# Substitutions at an antibody interface with the toxin YafO

## The target and its site

The target was the bacterial toxin YafO from Pasteurellaceae. Its site combined a helical surface, rich in glutamate, with neighbouring loops that carried aromatic and aliphatic side chains. The binder was an antibody Fv, numbered here sequentially along each chain.

Target sequence: MIYVSVNDDLINFPSIDKIAQGVAVVLETNAEIYPNFLGHYSGLDNHPLAKQYKLSKLHIALSEAELNSSSWRKPKGQSRTSNNFVVFLRHWLCPDYVRILDIIHPDAHERIDSLIPELIEKAEAQFFNLGKSQLEQLNNYKSP

Starting design: VH: EVTLKESGPALVKPTQTLTLTCTFSGFSFSELMAAIGWIRQPPGKALEWLANIWPREPARYNPSLKNRLTISKDTSKNQVVLTMTNMDPVDTATYYCARVRGFQFEVWGQGTMVTVSS VL: DIQMTQSPSSLSASVGDRVTITCLASEDIGNFFAWYQQKPGKAPKLLIYAASTLQSGVPSRFSGSGSGTDYTLTISSLQPEDFATYYCQQFDLSPTTFGGGTKVEIK

Co-folded model of the target and the binder:
């Protein structure tokens, strides 16, 4: 079971509940099942700090135009690409707990490297400093 | 190499405000992906966590001392400042600053002894 | 707050001895637990985190074990540089809390 929480500044992001549930589905199914608004899953391995913290991304479609684009209308979720990222990682001690750190849009490819230090700081301040009982008490989303 | 050093008065009178500075090197505070934390140790007694501060995220305080503690930063000087109000003889301790990552105090300063007496 | 009770409070041992130090948490902390070493006049040093994982640079003669409420630090063959005070820490529930320490002295 994967438990997904979101950073404090994302609580009011539109449809954050559906996005977090979608992340749980992708992770629980080892990237075999994707909701239609999530796509390409990969690590951010090009950045040394992101690689160290195993920071990961899922592409996301945030508009009807993006959902209908040729880059998104693909039978396999892994083949769907956009310039918007859901950025997340697992808790270092309790890896079934996952945190969405940010949803980067627009221009995520161009912006991600400069944001990585700030995202890792959010993880340390809001997530990695939590023990098991605190992780259980978070507002966690699960697969439907 | 990451190093930290505490500085401040060795003697404080009861009711006065203590101000301690942690100066660190080997990284800049703007590049820190972890907290700088403060821990104290009364002579011969257990360690007590006081507060953590990040470059951008809100500071956190030990709830038992929250009303007496303020932690702030000066990113240009690689410094963190702890202020503790209304000092009492029971607050006599060695005060440490440390780099905090994932709940652990990875790197510690050498500590500064603060005595509270008239 | 979670209370951490260390035992013994002190012990005397010779170089080469096997030393065992225990720490009891007042409730289950799920391996959210660390050991620190402190030599006289020095700051603590992290030895073991997540109950059993050695920090980088820590000699293999140190080992941690336990789960739930009961945790143990073992030094398999005590060396002269190991005479120190050892502290446990829980980080399952805020505020993080430490044990009272175990002083390891030369016999």
């Amino acid at each position: 079971m994967i438990y997904v929480s979101v950073n404090d500044d994302l609580i009011n992001f539109p449809s954050i509940d559906k996005i977090a549930q979608g992340v749980a589905v992708v992770l629980e199914t080892n990237a075999e099942i994707y909701p239609n608004f999530l796509g390409h899953y990969s690590g951010l391995d090009n950045h040394p700090l992101a690689k160290q913290y195993k920071l990961s991304k899922l592409h996301i479609a945030l508009s009807e135009a993006e959902l209908n684009s040729s880059s998104w209308r693909k039978p396999k979720g892994q083949s769907r690409t956009s310039n918007n990222f859901v950025v997340f990682l697992r808790h270092w001690l309790c890896p079934d707990y996952v945190r969405i750190l940010d949803i980067i849009h627009p221009d995520a490819h161009e912006r991600i490297d400069s944001l990585i230090p700030e995202l890792i700081e959010k993880a340390e301040a809001q997530f990695f400093n939590l023990g098991k009982s605190q992780l259980e008490q978070l507002n966690n989303y699960k697969s439907p | 190499e990451v190093t930290l050093k505490e500085s401040g008065p060795a003697l404080v009178k009861p009711t006065q405000t203590l101000t301690l500075t942690c100066t660190f090197s080997g990284f800049s505070f703007s590049e820190l992906m972890a907290a700088i934390g403060w821990i104290r140790q009364p002579p011969g007694k257990a360690l007590e966590w006081l507060a953590n501060i990040w470059p951008r995220e809100p500071a956190r305080y030990n709830p038992s001392l929250k009303n007496r503690l303020t932690i702030s930063k000066d990113t240009s000087k690689n410094q963190v400042v702890l202020t503790m109000t209304n000092m009492d003889p029971v607050d006599t301790a060695t005060y440490y600053c440390a780099r905090v990552r994932g709940f652990q105090f990875e790197v510690w300063g050498q500590g500064t002894m603060v005595t509270v007496s008239s | 707050d979670i209370q951490m009770t260390q035992s013994p409070s002190s012990l005397s041992a010779s170089v080469g001895d096997r030393v065992t130090i225990t720490c009891l948490a007042s409730e289950d902390i799920g391996n959210f637990f660390a050991w620190y070493q402190q030599k006289p006049g020095k700051a603590p040093k992290l030895l073991i985190y997540a109950a059993s994982t050695l920090q980088s640079g820590v000699p293999s003669r140190f080992s941690g074990s336990g789960s739930g409420t009961d945790y143990t630090l073992t030094i398999s063959s005590l060396q002269p540089e190991d005479f120190a005070t050892y502290y446990c820490q829980q980080f399952d529930l805020s505020p993080t809390t430490f044990g009272g320490g175990t002083k390891v002295e030369i016999k």

All structures, and every verdict on whether a substitution helped or harmed binding, were computed rather than measured. In the starting model, the heavy chain lay mainly along the target helix spanning P117 to N129, while the light chain met the target loops around W92 and G131. Each variant was built on and compared with the baseline, the best design up to that point.

## The heavy-chain loops along the helix

After heavy-chain E57T, the binder was predicted to bind more loosely. This CDR-H2 glutamate had rested against target E121, K122 and A125, hydrogen bonding to Q126 and, through its backbone, to E121. Threonine was perhaps too short to reach as far, although the variant could not be placed reliably enough to tell.

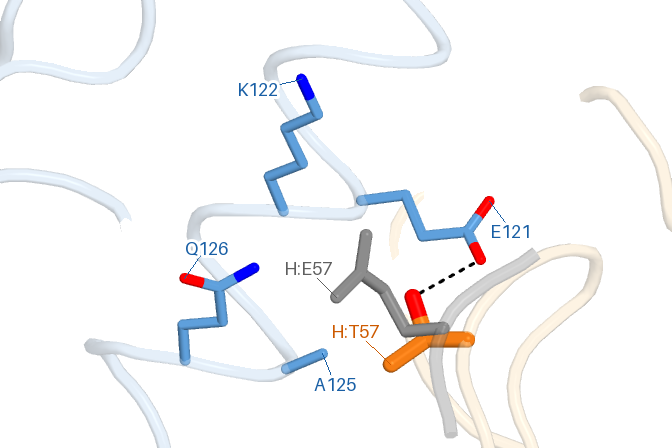
Heavy-chain E57T beside target E121, K122, A125 and Q126, with the old side chain in gray, the new one in orange and target residues in blue. Dashes in these pictures mark polar contacts in a single prediction; the text counts only contacts that most of the models share.

In the heavy-chain G102K variant, the modelled interaction with the target was greatly strengthened. Glycine at this CDR-H3 position had offered only a backbone hydrogen bond to target E124. Lysine kept that bond and also lay against target W92 and F128, suggesting that its long methylene chain covered aromatic surface that glycine left bare. Target W92 also gained contact with light-chain A50 and lost it with heavy-chain Q104. This variant became the baseline.

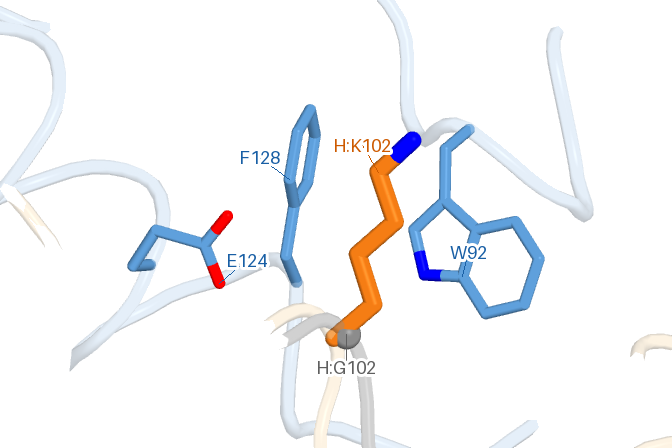
Heavy-chain G102K with target W92, E124 and F128.

Introduced together, heavy-chain W54Y and light-chain D92L severely compromised the predicted affinity. The tryptophan had covered target E121 and A125, and the aspartate had hydrogen bonded to the backbone of target G131 and K132. No dependable model of the new complex emerged. The smaller ring, the loss of a polar side chain, or both could have been responsible.

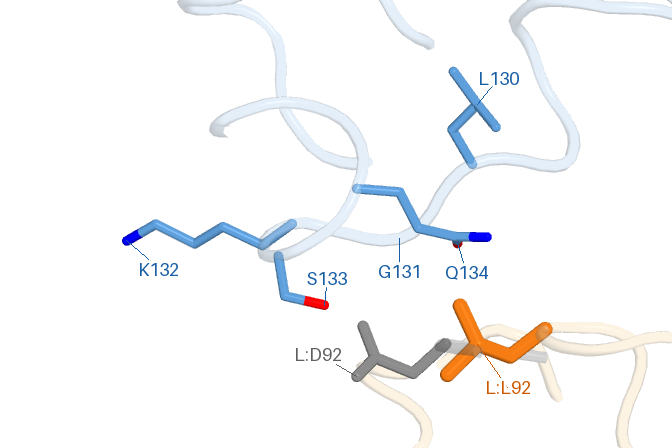
Light-chain D92L with target residues L130 to Q134.

The consequence of heavy-chain E57I was much weaker computed binding, with no trustworthy placement on the target. Isoleucine could not have reproduced the side-chain hydrogen bond to target Q126. Like threonine, it removed a negative charge close to target E121 without net benefit, implying that glutamate's reach and polarity outweighed that repulsion, or that β-branching suited this position poorly.

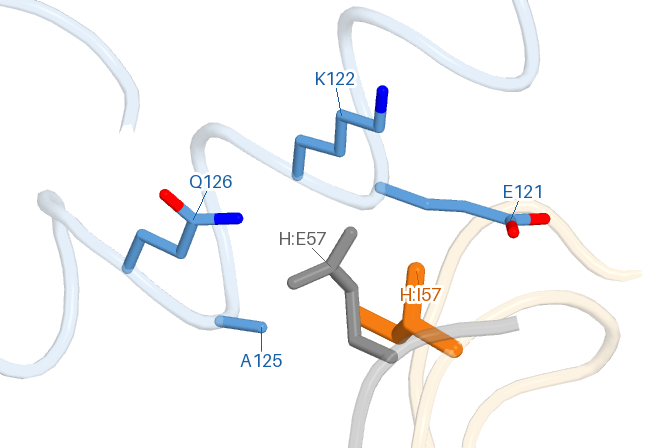
Heavy-chain E57I with target E121, K122, A125 and Q126.

After heavy-chain R101E and F103I, the binder was expected to hold the target less tightly. Position 101 still hydrogen bonded to target Y53, and position 103 still touched target N129. The new glutamate, however, sat near target E124. Repulsion between the two acids was a plausible cost, though it could not be separated from any effect of the isoleucine.

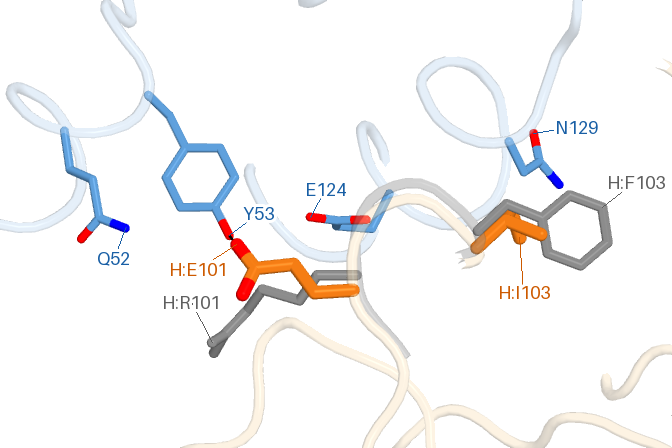
Heavy-chain R101E and F103I with target Q52, Y53, E124 and N129.

In the heavy-chain F103Y variant, the predicted interaction was weakened. Tyrosine leaned on target N129 as phenylalanine had, and its hydroxyl found no hydrogen-bond partner on the target. Heavy-chain M33 gained contact with target E121, while light-chain A50 lost contact with target W92. These shifts did not clearly explain the result.

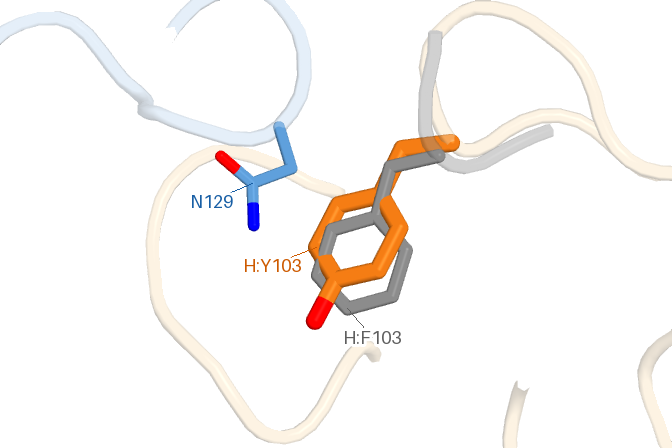
Heavy-chain F103Y with target N129.

Introduced as a pair, heavy-chain M33W and K102F lowered the computed affinity. Tryptophan in CDR-H1 kept methionine's contacts with target L49 and I120 but exchanged P117 for Y53. Phenylalanine retained lysine's contacts and added packing against target Y53 and E124. More extensive contact therefore brought no advantage, perhaps because the rings crowded the site or because a positive charge near target E124 was lost.

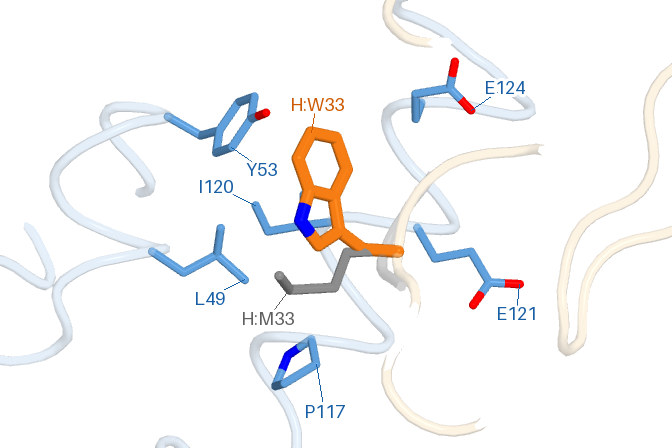
Heavy-chain M33W with target L49, Y53, P117, I120, E121 and E124.

The consequence of heavy-chain R56Y and R60F was a steep fall in predicted binding. Heavy-chain R56 had lain against target E118 and E121 and formed a salt bridge with the latter, while heavy-chain R60 had hydrogen bonded to target N129 and the backbone of A125. The variant's position on the target was uncertain. Neutral rings presumably complemented this acidic helix poorly, but neither substitution was examined alone.

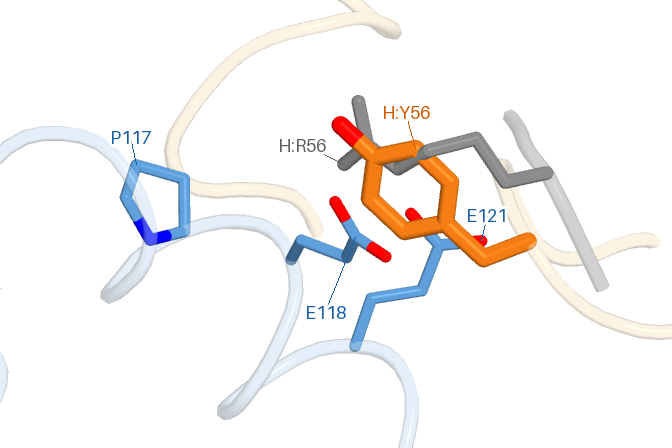
Heavy-chain R56Y, with the variant laid onto the earlier design's pose, beside target P117, E118 and E121.

## Around target W92 and F128

After light-chain F91L, the binder was predicted to bind about as before. Leucine maintained the contact with target W92, suggesting that a hydrophobic side chain sufficed here without an aromatic ring. Elsewhere, heavy-chain F103 and light-chain A50 lost their target contacts, and heavy-chain E57 no longer held its charge close to target E121. The substitution was not carried forward.

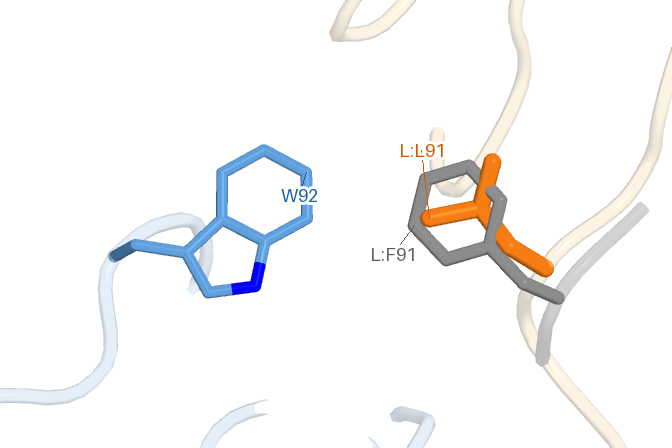
Light-chain F91L with target W92.

In the heavy-chain K102V variant, the computed interaction was greatly weakened, and no reliable bound arrangement was obtained. Lysine had reached target W92 and F128 while its backbone bonded to E124. Hydrophobicity alone seemed insufficient: the short, branched valine probably lacked the necessary reach, and it also removed the charge.

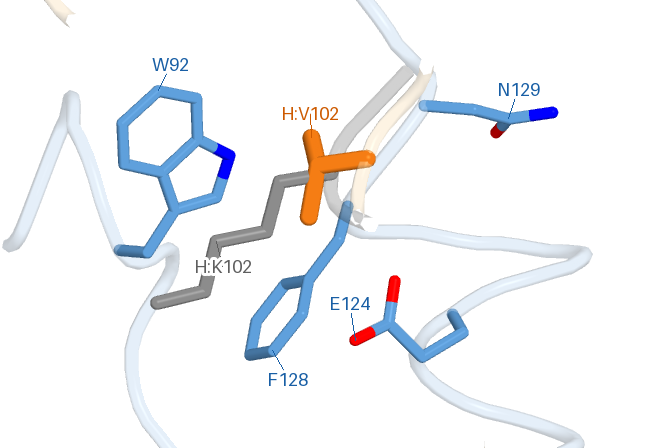
Heavy-chain K102V with target W92, E124, F128 and N129.

Introduced into CDR-L2, light-chain A50E gave a sharply reduced predicted affinity. Glutamate touched target W92 just as alanine had, so the contacts did not account for the loss. One possible cause was the cost of stripping water from a carboxylate beside a largely nonpolar ring.

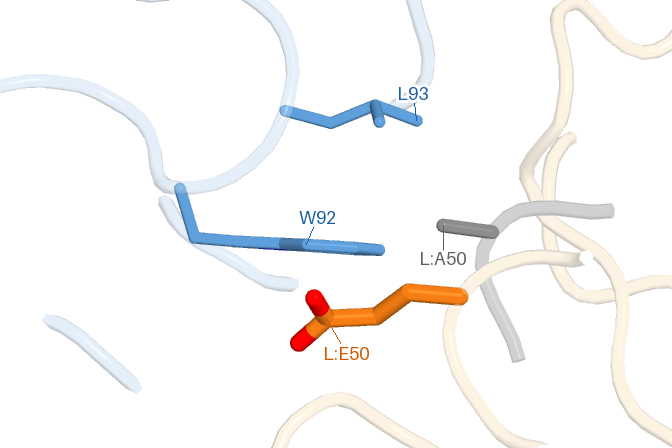
Light-chain A50E with target W92 and L93.

The consequence of heavy-chain F103Q was stronger modelled binding. Whereas phenylalanine had only rested on target N129, glutamine contacted both F128 and N129 and hydrogen bonded to the F128 backbone. Its flexible amide apparently satisfied a backbone group that neither aromatic side chain had engaged. Heavy-chain K102 also gained contact with target Y53, and the close approach of heavy-chain E57 to the like charge of target E121 disappeared, although light-chain D92 lost its backbone bond to target G131. The new baseline carried G102K and F103Q.

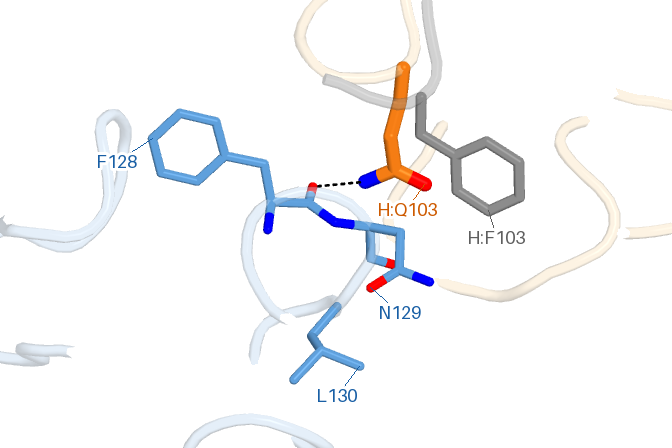
Heavy-chain F103Q with target F128, N129 and L130.

## The two flanks, at target E121 and W92

After heavy-chain P55K, the binder was expected to bind much as the baseline did. Proline had sat against target E121, whereas lysine only grazed it and formed no salt bridge. Heavy-chain E57 again approached the same target charge. Simply placing a cation near the acidic helix thus appeared to offer little, and the substitution was not retained.

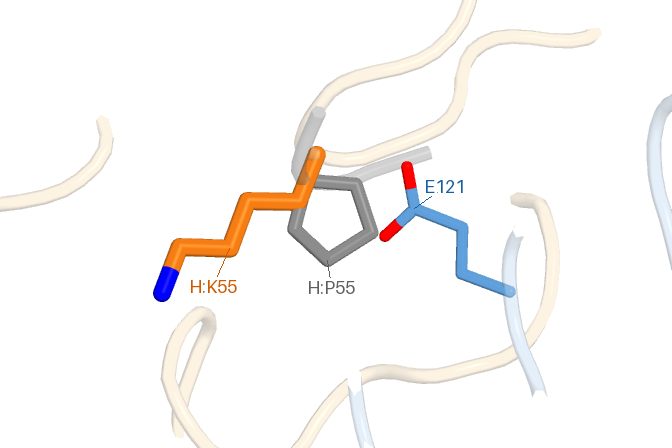
Heavy-chain P55K with target E121.

In the light-chain A50W variant, the predicted interaction was much weaker. The indole contacted target L93 instead of W92, and light-chain Y49 also lost its hold on W92. New hydrogen bonds from heavy-chain Q103 and light-chain D92 to the target backbone did not compensate. Taken with A50E, this suggested that the position had room for only a small side chain.

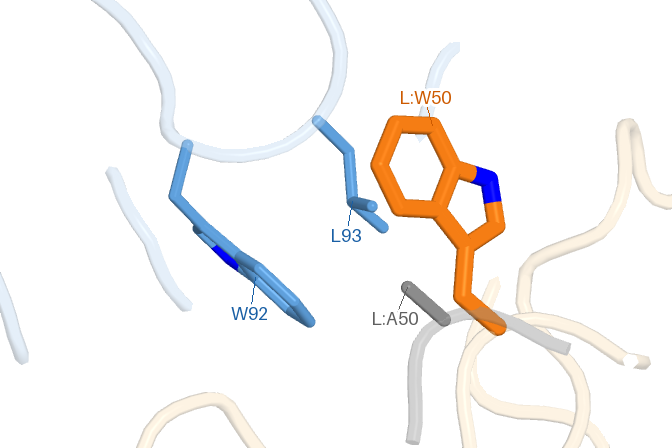
Light-chain A50W with target W92 and L93.

Introduced together, heavy-chain M33F and W54K gave a severely compromised computed affinity. Phenylalanine touched target L49, Y53, I120 and E124, but lysine made no stable contact where tryptophan had covered target E121 and A125. Heavy-chain P55 and R56 also lost their packing against target E121, and R56 its backbone hydrogen bond. The tryptophan may have supported the seating of CDR-H2, although added bulk at position 33 could also have contributed.

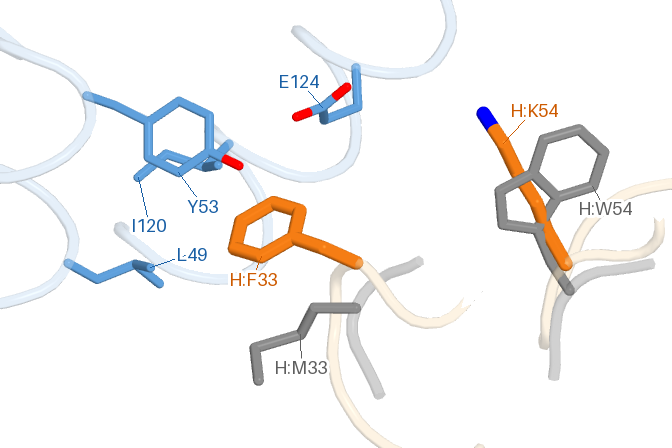
Heavy-chain M33F and W54K, with the old binder laid onto the new pose, beside target L49, Y53, I120 and E124.

The consequence of heavy-chain M33A and P55W was strengthened predicted binding. Alanine gave up target L49, kept P117 and I120, and gained E121. At position 55, proline's packing against target E121 gave way to a backbone hydrogen bond. Proline lacks an amide hydrogen, so replacing it may have freed a donor, yet lysine there had formed no such bond. The smaller residue at position 33 may therefore have helped the loops settle, but neither substitution could be credited alone. Both entered the baseline.

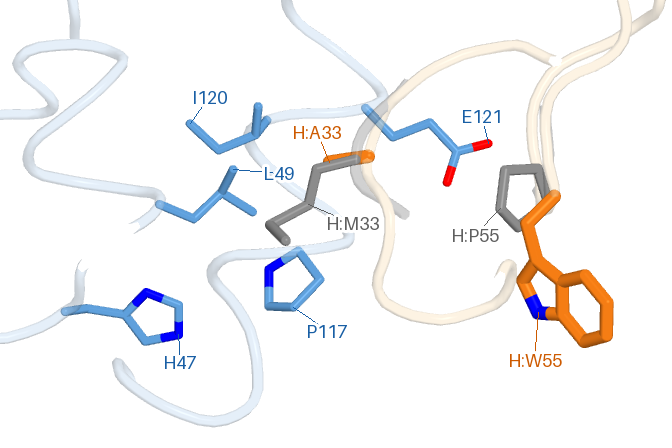
Heavy-chain M33A and P55W with target H47, L49, P117, I120 and E121.

After heavy-chain Q104L, the binder was predicted to bind about equally well. Glutamine was again touching target W92 in this baseline, and leucine did likewise, while heavy-chain A33 lost contact with target E121. The position seemed to tolerate polar and nonpolar side chains of similar size, and the baseline was left unchanged.

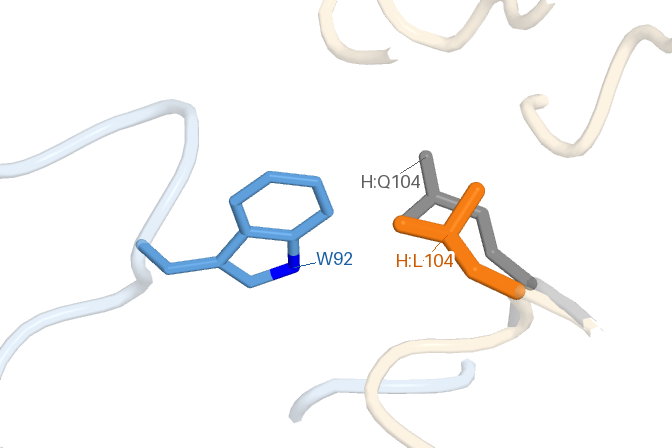
Heavy-chain Q104L with target W92.

## The interface as a whole

The best design carried heavy-chain M33A, P55W, G102K and F103Q with an unaltered light chain. It was predicted to bind far more strongly than the starting design, and its interface was modelled with confidence.

Final design: VH: EVTLKESGPALVKPTQTLTLTCTFSGFSFSELAAAIGWIRQPPGKALEWLANIWWREPARYNPSLKNRLTISKDTSKNQVVLTMTNMDPVDTATYYCARVRKQQFEVWGQGTMVTVSS VL: DIQMTQSPSSLSASVGDRVTITCLASEDIGNFFAWYQQKPGKAPKLLIYAASTLQSGVPSRFSGSGSGTDYTLTISSLQPEDFATYYCQQFDLSPTTFGGGTKVEIK

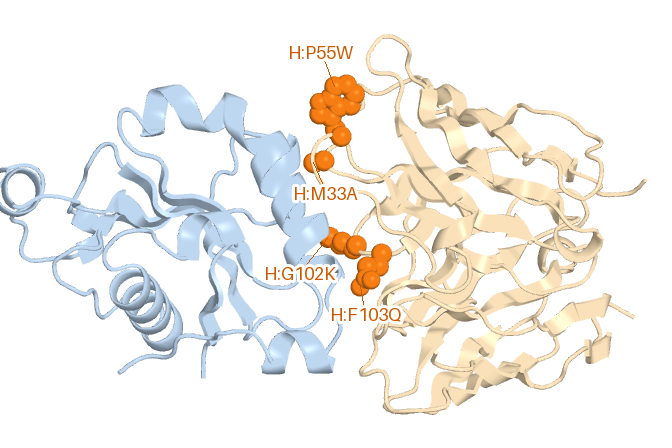
The whole final complex, with the target in pale blue, the binder in pale orange and the side chains that differ from the start as orange spheres.

Along the target's acidic helix, the predictions favoured a CDR-H2 that kept heavy-chain W54 for broad packing, R56 for its salt bridge to target E121, and the long polar side chains of E57 and R60. Of these, only E57 was varied alone. A small residue at heavy-chain position 33 was favoured in combination with tryptophan at 55. In CDR-H3, the preferred residues were a long, flexible lysine at 102, spanning target Y53, W92 and F128, and a glutamine at 103 that bonded to the target backbone. Around target W92, light-chain position 50 was best kept as alanine, whereas light-chain 91 and heavy-chain 104 each accepted leucine.

The predictions disfavoured β-branched residues at heavy-chain 57 and 102, tyrosine at heavy-chain 103, and acidic or bulky residues at light-chain 50. On the less direct evidence of paired substitutions, they also argued against large rings at heavy-chain 33, an acid at heavy-chain 101, and the loss of light-chain D92 or of the CDR-H2 residues W54, R56 and R60.